The target is a DUF5082 domain-containing protein from Acinetobacter, possibly just one domain of it.

Target sequence: MSITKNQLHDRIKDLQVRAYNISEKLNNAGNKEYQSNLFIHSTGNDERMDYGVDSAWYAKLSNKNESVRDNLEVIYRTLIDNDYSDNELKILSDKLDHYTQELTAIEQEYHR

Starting nanobody, numbered sequentially along the chain like the target: QVQLQESGGGLVQPGGSLRLSCAASGSISGFRLMGWYRQAPGKQRELVAAIDSSGSTDYADSVKGRFTISRDNAKNTVYLQMNSLKPEDTAVYYCTALSKEDFELYWGQGTQVTVSS

Modelled complex:
């Protein structure tokens, strides 16, 4: 099955949407984590939810997601106006597989 | 194995000029794209200017006519001439380079540009 430029273009756009949705979910979860820590502190519930540790964990996931978003933007701009050999399209497809795996890993760490 | 080093940032008055440089070092077979992105506090990193291996350029609408990207292949260096600077141009400017053969992407550490009246 041959890889086409249009297929990679669509994959990049889909990954960009997915990374945007992850960014929104991480921002909302970090906000909820802060409010939950305020509530847990008042009730004494779940001491393992250390505010500082949880904030650093969400920041780490957010940084990984933003790195993927930044990289996808550069690749998207490169792809628009250039022609590629079949070998180059395969290499690019492999890079997008890697970004897909990174976003999946972030989603798994975020979802319970 | 490839490192990008930005220089030329600083504080400048509105209407002033700055020239950013980004030198690539390490084992380099070539880049299909070199460019500049910027990030203001609380905002996403955005394109400023890019130049490919053929010399073709791409600019953000907000900087067209004021900024010029250029490339010195002998030095593996990309430049951004920034004229008629505005407070809205205040950001950390990041150099990026995309490897020709394996699509490895490199980013510099960023250089601060502050345009303040």
């Amino acid at each position: 099955m041959s890889i086409t430029k249009n297929q990679l273009h669509d994959r990049i756009k889909d990954l960009q949407v997915r990374a945007y949705n992850i960014s929104e979910k991480l921002n909302n979860a970090g906000n909820k984590e802060y409010q939950s820590n305020l509530f847990i502190h008042s009730t004494g519930n779940d001491e393992r939810m250390d505010y500082g540790v949880d904030s650093a964990w969400y920041a780490k996931l957010s940084n990984k997601n933003e790195s993927v978003r930044d990289n996808l933007e550069v690749i998207y701009r490169t792809l628009i106006d250039n022609d590629y050999s079949d070998n180059e399209l395969k290499i690019l497809s492999d890079k997008l597989d890697h970004y897909t795996q990174e976003l999946t890993a972030i989603e798994q760490e975020y979802h319970r | 194995q490839v490192q990008l080093q930005e220089s030329g940032g600083g504080l400048v008055q509105p209407g002033g000029s700055l020239r950013l440089s980004c030198a690539a070092s390490g084992s380099i077979s070539g880049f299909r794209l070199m460019g500049w992105y910027r990030q203001a506090p609380g905002k996403q990193r955005e394109l400023v200017a890019a130049i490919d291996s053929s010399g073709s350029t791409d600019y953000a609408d907000s900087v067209k006519g004021r900024f010029t990207i250029s490339r010195d292949n002998a030095k593996n260096t990309v430049y951004l001439q920034m004229n008629s600077l505005k407070p809205e141009d205040t950001a950390v400017y990041y150099c990026t380079a995309l490897s020709k053969e394996d699509f490895e992407l490199y980013w510099g550490q960023g250089t601060q540009v502050t345009v303040s009246s």

All structures and binding changes here are computed predictions for each variant, not measurements.

## Leucine at 52

Problem: What happens when the binder's CDR2 is changed from aspartate 52 to leucine?

Solution: The substitution is expected to help. Asp52 only grazes the target's Asn82, whereas leucine packs against its Asp81. Elsewhere, binder Leu33 gains packing on target Val74 and Thr78, and binder Leu98 on Ile75, while binder Arg32 leaves Thr78. Removing a negative charge beside Asp81 and adding nonpolar surface may both contribute. This variant becomes the incumbent, the best design so far.

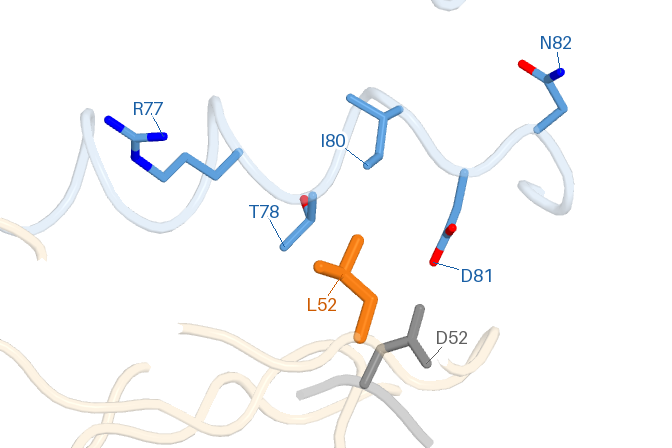
Aspartate 52 to leucine, with the old side chain gray, the new one orange, and target residues including Thr78, Asp81 and Asn82 blue. These views use one predicted model apiece and draw its polar contacts as dashes; the text follows the consensus of the predictions, so the two can differ.

## Tryptophan at 105

Problem: How does the incumbent respond to leucine 105 to tryptophan, in CDR3?

Solution: This is expected to hurt badly. Leu105 rests against the target's helical Asn71 and Val74. With tryptophan, the binder cannot be placed reliably, so its new contacts are unknown. The double ring may be too large for this spot. Leucine stays.

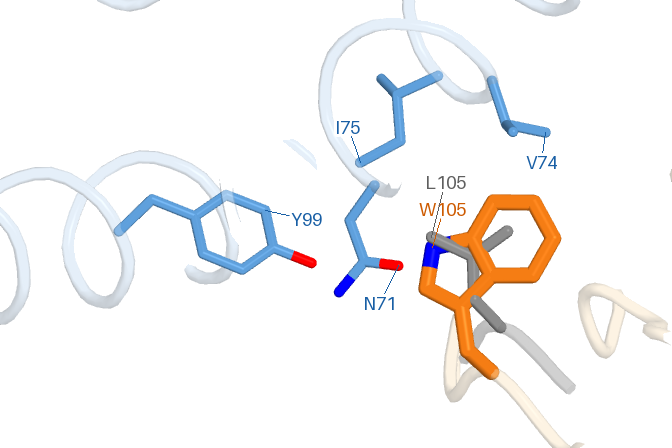
Leucine 105 to tryptophan, near target Asn71, Val74, Ile75 and Tyr99.

## Threonine at 54

Problem: Does serine 54 to threonine, in CDR2, make a difference?

Solution: Little change is expected. Ser54 hydrogen-bonds to the target's Asp81, while threonine merely brushes Asp81 and Asn82. However, binder Ser56 picks up a hydrogen bond to Asp81, which may offset the loss, and some packing is traded elsewhere. The incumbent keeps serine.

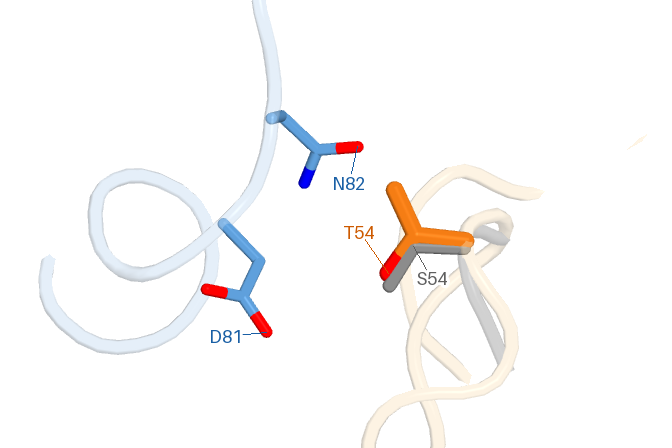
Serine 54 to threonine, beside target Asp81 and Asn82.

## Tyrosine at 105

Problem: What follows from leucine 105 to tyrosine in CDR3?

Solution: Predicted binding is hurt severely. As with tryptophan, leucine's packing on target Asn71 and Val74 gives way to a complex too uncertain to interpret. The two results suggest that this site suits a compact aliphatic side chain better than a large, rigid ring. Leu105 remains.

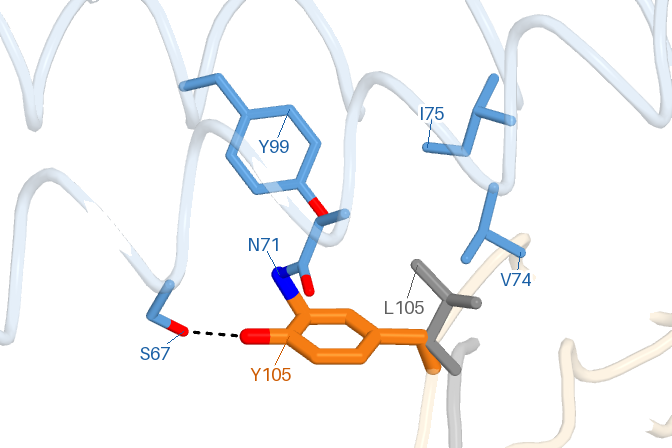
Leucine 105 to tyrosine, with target Ser67, Asn71, Val74, Ile75 and Tyr99.

## Glycine at 100

Problem: What is the effect of lysine 100 to glycine, which removes a CDR3 side chain?

Solution: The substitution is expected to be roughly neutral. Both residues make only marginal contact with the target's Glu88. Lysine forms no salt bridge with it despite the opposite charge, so there is probably little to lose. The incumbent is unchanged.

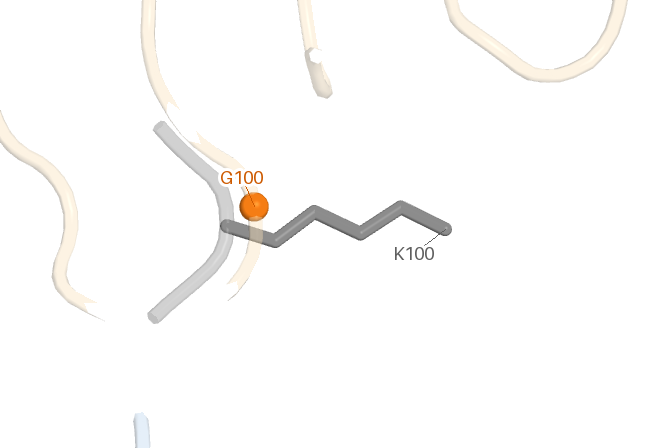
Lysine 100 to glycine, with no target residue close enough to be drawn.

## Valine at 33

Problem: How does the binder fare with leucine 33 to valine in CDR1?

Solution: Valine is expected to help. Both side chains pack on target Val74 and Thr78, so the differences lie elsewhere. Binder Tyr37 trades its contact with Glu73 for packing and a backbone hydrogen bond at Asp70, and binder Leu47 takes up Glu73. Binder Leu98 and Phe103 each lose a contact. The shorter side chain may let the framework settle better against the helix. This variant is the new incumbent.

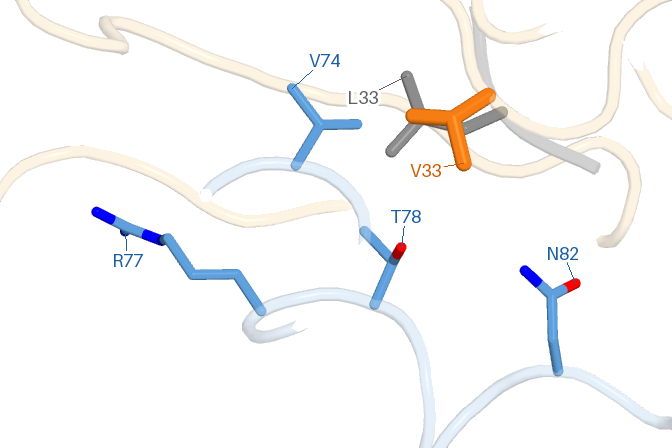
Leucine 33 to valine, facing target Val74, Arg77, Thr78 and Asn82.

## Glycine at 102

Problem: What does aspartate 102 to glycine do in CDR3?

Solution: It is expected to hurt a great deal. Either residue hardly reaches the target's Ile91 and Lys95, so direct contacts do not explain this. Elsewhere, backbone hydrogen bonds from binder Phe103 to Asn71 and binder Tyr59 to Arg77 disappear, as does binder Leu105's packing on Asp70. Glycine's flexibility may loosen the loop that presents Phe103 and Leu105. Asp102 is retained.

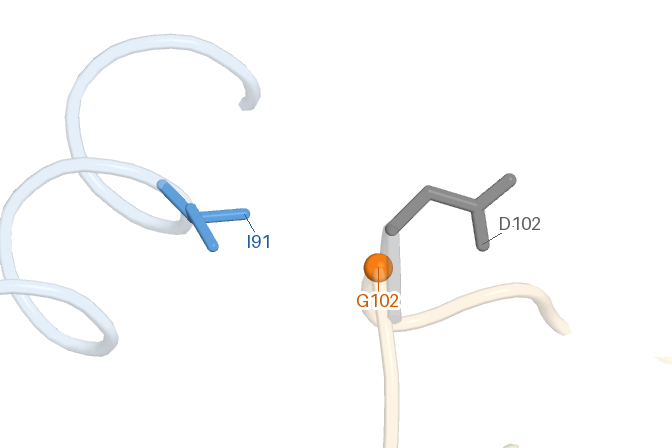
Aspartate 102 to glycine, near target Ile91.

## Arginine at 52

Problem: Where does leucine 52 to arginine, in CDR2, leave the design?

Solution: The change is expected to hurt substantially. Leu52 now packs on target Thr78, Asp81 and Asn82. Arginine keeps Asp81, reaches Ile80 and hydrogen-bonds to the backbone of Arg77, but gives up Thr78 and Asn82. Binder Tyr59 also loses its backbone bond to Arg77. No salt bridge with Asp81 appears, so the long, charged side chain seems to sacrifice a good fit for little return. Leu52 stays.

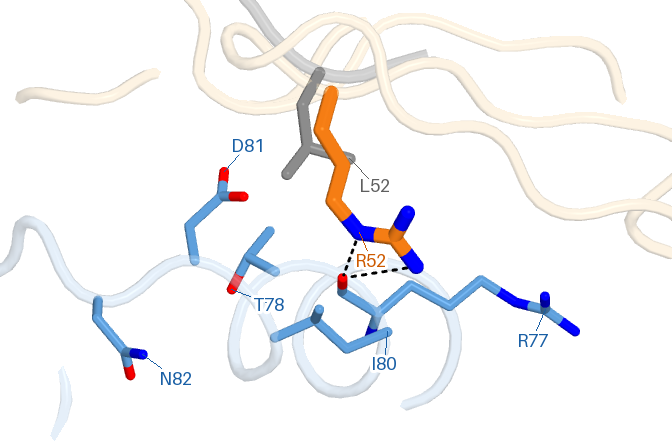
Leucine 52 to arginine, among target Arg77, Thr78, Ile80, Asp81 and Asn82.

## Histidine at 32

Problem: What comes of arginine 32 to histidine in CDR1?

Solution: This one is expected to help. Arg32 packs on target Asn82 and Tyr84 and forms a salt bridge with Glu88. Histidine loses that bridge, but packs on Tyr84 and Glu88 and makes a backbone hydrogen bond to Asn82. A compact ring may fit against the target's loop better, and exposed salt bridges often contribute little because water competes for both charges. His32 joins the incumbent.

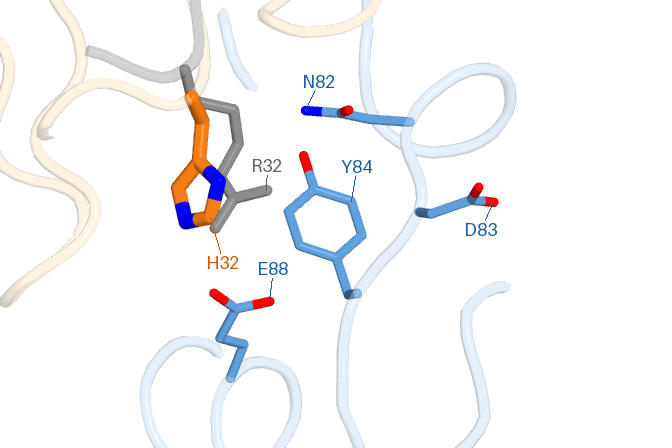
Arginine 32 to histidine, next to target Asn82, Asp83, Tyr84 and Glu88.

## Asparagine at 54 and leucine at 99

Problem: What happens when serine 54 to asparagine in CDR2 is combined with serine 99 to leucine in CDR3?

Solution: Together they are expected to help. In the incumbent, Ser54 no longer holds a stable contact. Asparagine, whose amide can both donate and accept hydrogen bonds, engages the target's loop: the residue bonds to the Asp81 backbone, to Asp83 and, through a backbone bond, to Asn82, and packs on the latter two. Binder Leu47 adds a backbone bond to Arg77. Neither residue at 99 touches the target consistently. The contacts point toward Asn54, but the pair cannot separate the two effects. Both are carried forward.

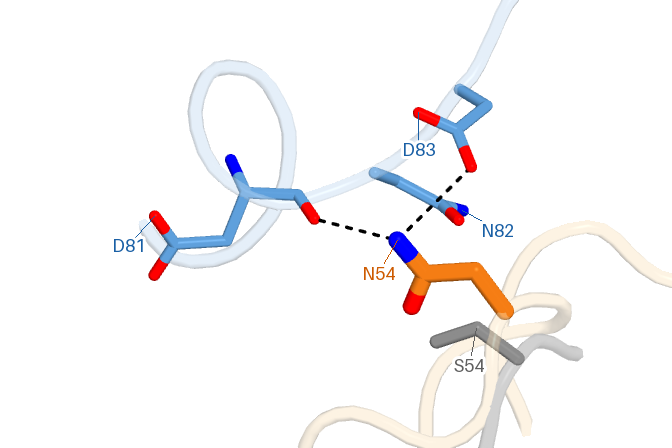
Serine 54 to asparagine, beside target Asp81, Asn82 and Asp83.

## Valine at 98 and glycine at 102

Problem: How do leucine 98 to valine and aspartate 102 to glycine act together in CDR3?

Solution: The pair is expected to hurt. Leu98 packs on target Val74 and Ile75, whereas valine only skims Val74 and Thr78. Position 102 stays peripheral. The binder shifts, its His32 loses the bond to Asn82, and its Asp58 comes close to the similarly charged Asp81. Gly102 was already unfavorable alone, so valine's share is unclear. Neither is kept.

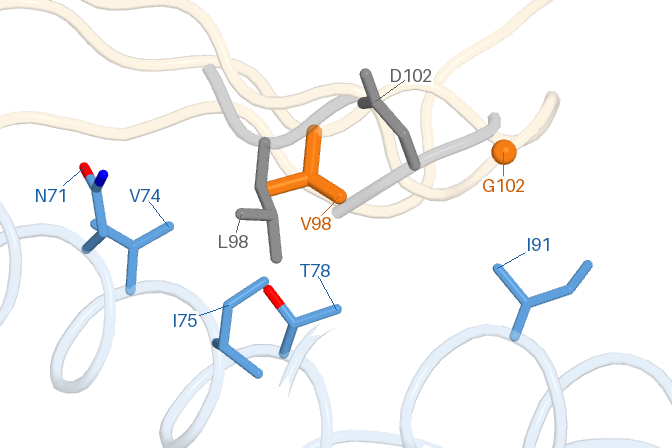
Leucine 98 to valine and aspartate 102 to glycine, with target Asn71, Val74, Ile75, Thr78 and Ile91.

## Methionine at 33 and tryptophan at 104

Problem: What results from valine 33 to methionine in CDR1 with glutamate 104 to tryptophan in CDR3?

Solution: Expect this variant to hurt predicted binding heavily. Methionine still packs on target Val74 and Thr78, but binder Tyr37 loses its hold on Asp70. Tryptophan lies against target Lys95, replacing glutamate's salt bridge with packing. Extra bulk at 33, lost charge pairing at 104, or both could be responsible. The incumbent stands.

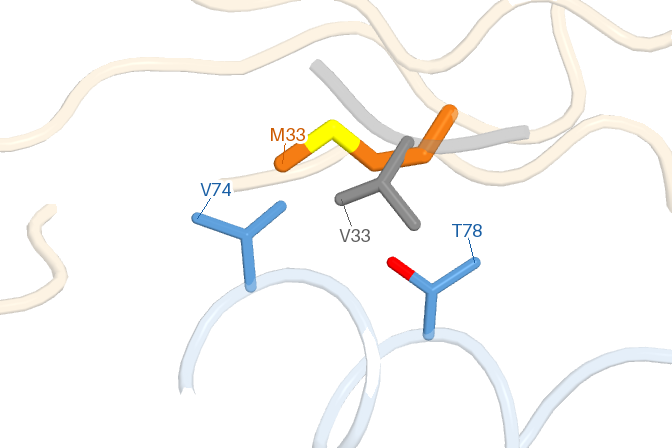
Valine 33 to methionine, against target Val74 and Thr78.

## Methionines at 59 and 103

Problem: How does the design take tyrosine 59 to methionine in CDR2 plus phenylalanine 103 to methionine in CDR3?

Solution: These substitutions are expected to hurt. Position 59 has only a glancing contact with target Arg77 either way. Phe103 packs on target Ile75, Tyr84, Glu88, Ile91 and Leu92, with a backbone bond to Asn71. Methionine retains just Tyr84, Ile91 and Leu92, and binder Asn54 loses its bond to Asp83. A broad ring probably fills this largely nonpolar patch better, though the change at 59 may also contribute. Both original residues stay.

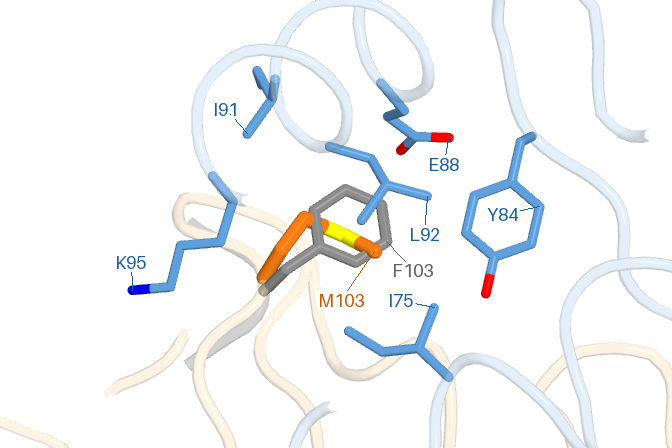
Phenylalanine 103 to methionine, surrounded by target Ile75, Tyr84, Glu88, Ile91, Leu92 and Lys95.

## Tyrosine at 54

Problem: What does asparagine 54 to tyrosine do in CDR2?

Solution: Tyrosine is expected to hurt. Asparagine's hydrogen bonds to target Asp81, Asn82 and Asp83 give way to a faint contact with Asn82, and neighboring binder Ser53 loses its own bond to Asn82. This supports a role for Asn54, whose short amide seems to match the polar loop better than a bulky ring does. Asn54 is kept.

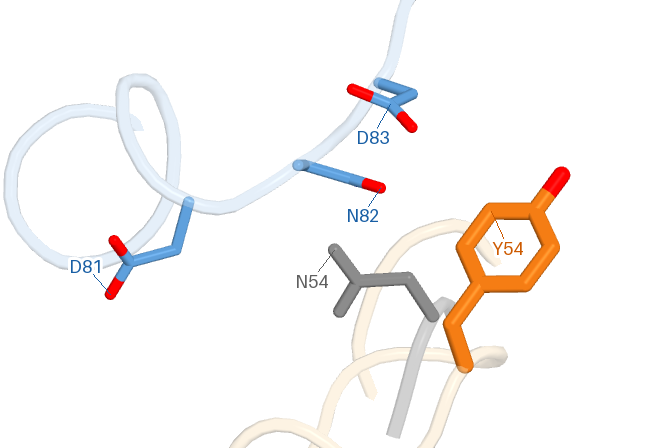
Asparagine 54 to tyrosine, near target Asp81, Asn82 and Asp83.

## Phenylalanine at 52

Problem: How does leucine 52 to phenylalanine in CDR2 compare with the incumbent?

Solution: It is expected to hurt sharply. Phenylalanine packs on the same target residues as leucine: Thr78, Asp81 and Asn82. Yet binder His32 loses its bond to Asn82, binder Val33 its packing on Val74, and binder Tyr37 its bond to Asp70, despite some added CDR3 packing. The ring may wedge the surfaces apart, so size seems to matter as well as nonpolar character. Leucine remains.

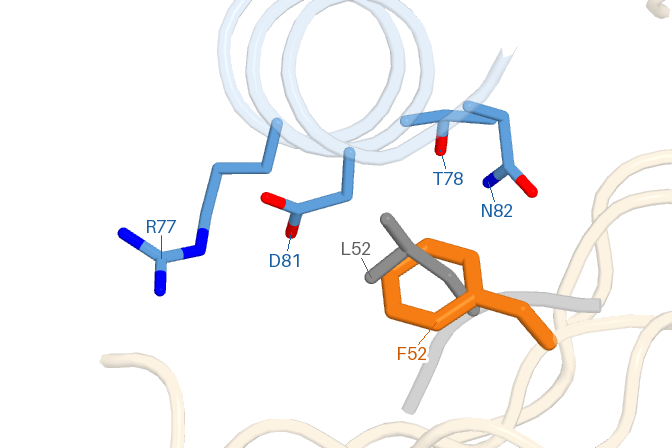
Leucine 52 to phenylalanine, with target Arg77, Thr78, Asp81 and Asn82.

## Leucine at 33 and aspartate at 104

Problem: What is the effect of valine 33 to leucine in CDR1 together with glutamate 104 to aspartate in CDR3?

Solution: The combination is expected to hurt greatly. Leucine packs on target Val74 but not Thr78, and binder Tyr37 again loses Asp70, reversing what valine gained earlier. Aspartate preserves the salt bridge with target Lys95. The earlier single substitution makes Leu33 a likely contributor, although the shorter acid at 104 may add to the loss. Neither is adopted.

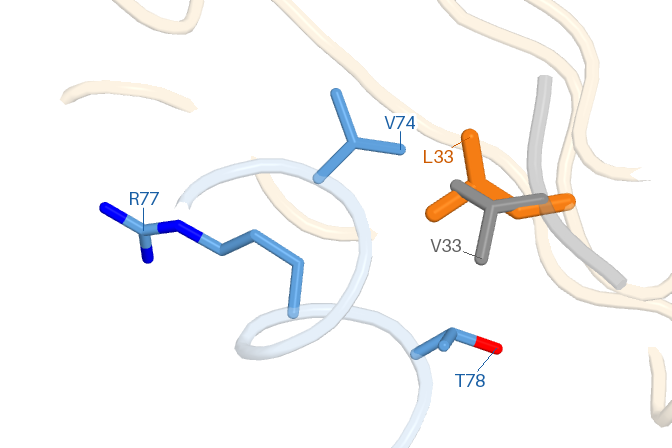
Valine 33 to leucine, facing target Val74, Arg77 and Thr78.

## What the predictions favor

The best design carries arginine 32 to histidine, leucine 33 to valine, aspartate 52 to leucine, serine 54 to asparagine and serine 99 to leucine. Its interface is modelled with confidence, and it is predicted to bind far better than the start.

Final sequence: QVQLQESGGGLVQPGGSLRLSCAASGSISGFHVMGWYRQAPGKQRELVAAILSNGSTDYADSVKGRFTISRDNAKNTVYLQMNSLKPEDTAVYYCTALLKEDFELYWGQGTQVTVSS

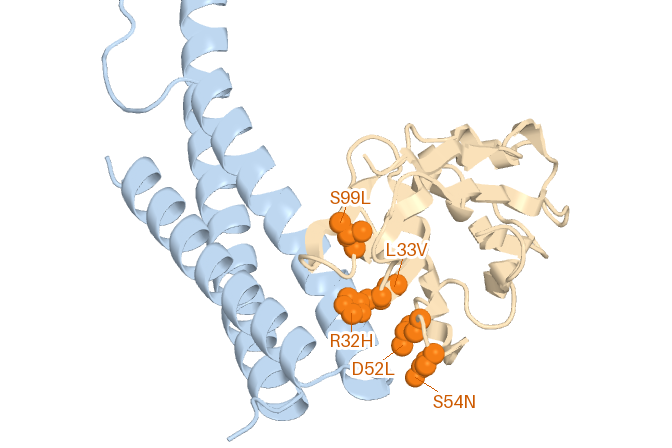
The final complex, with the target pale blue, the binder pale orange, and side chains that differ from the start as orange spheres.

Along the target's helix from Asp70 to Thr78, the predictions favor compact nonpolar side chains: binder Val33, Leu98 and Leu105, supported by framework Tyr37, Leu47 and Trp107. The patch around target Ile75, Tyr84, Ile91 and Leu92 appears to suit the aromatic Phe103. Around the target's Asp81 to Tyr84, they favor medium-sized, nonpolar Leu52, the ring of His32, and short hydrogen-bonding side chains at Ser53 and Asn54. Binder Arg45, Asp58 and Glu104 keep salt bridges to target Asp70, Arg77 and Lys95, respectively, though their individual worth is not established.

The predictions argue against large aromatics at binder positions 52, 54 and 105, either aspartate or arginine at 52, longer side chains at 33, and glycine at 102. Overall, they favor side chains sized to fill their own site while leaving neighboring hydrogen bonds intact.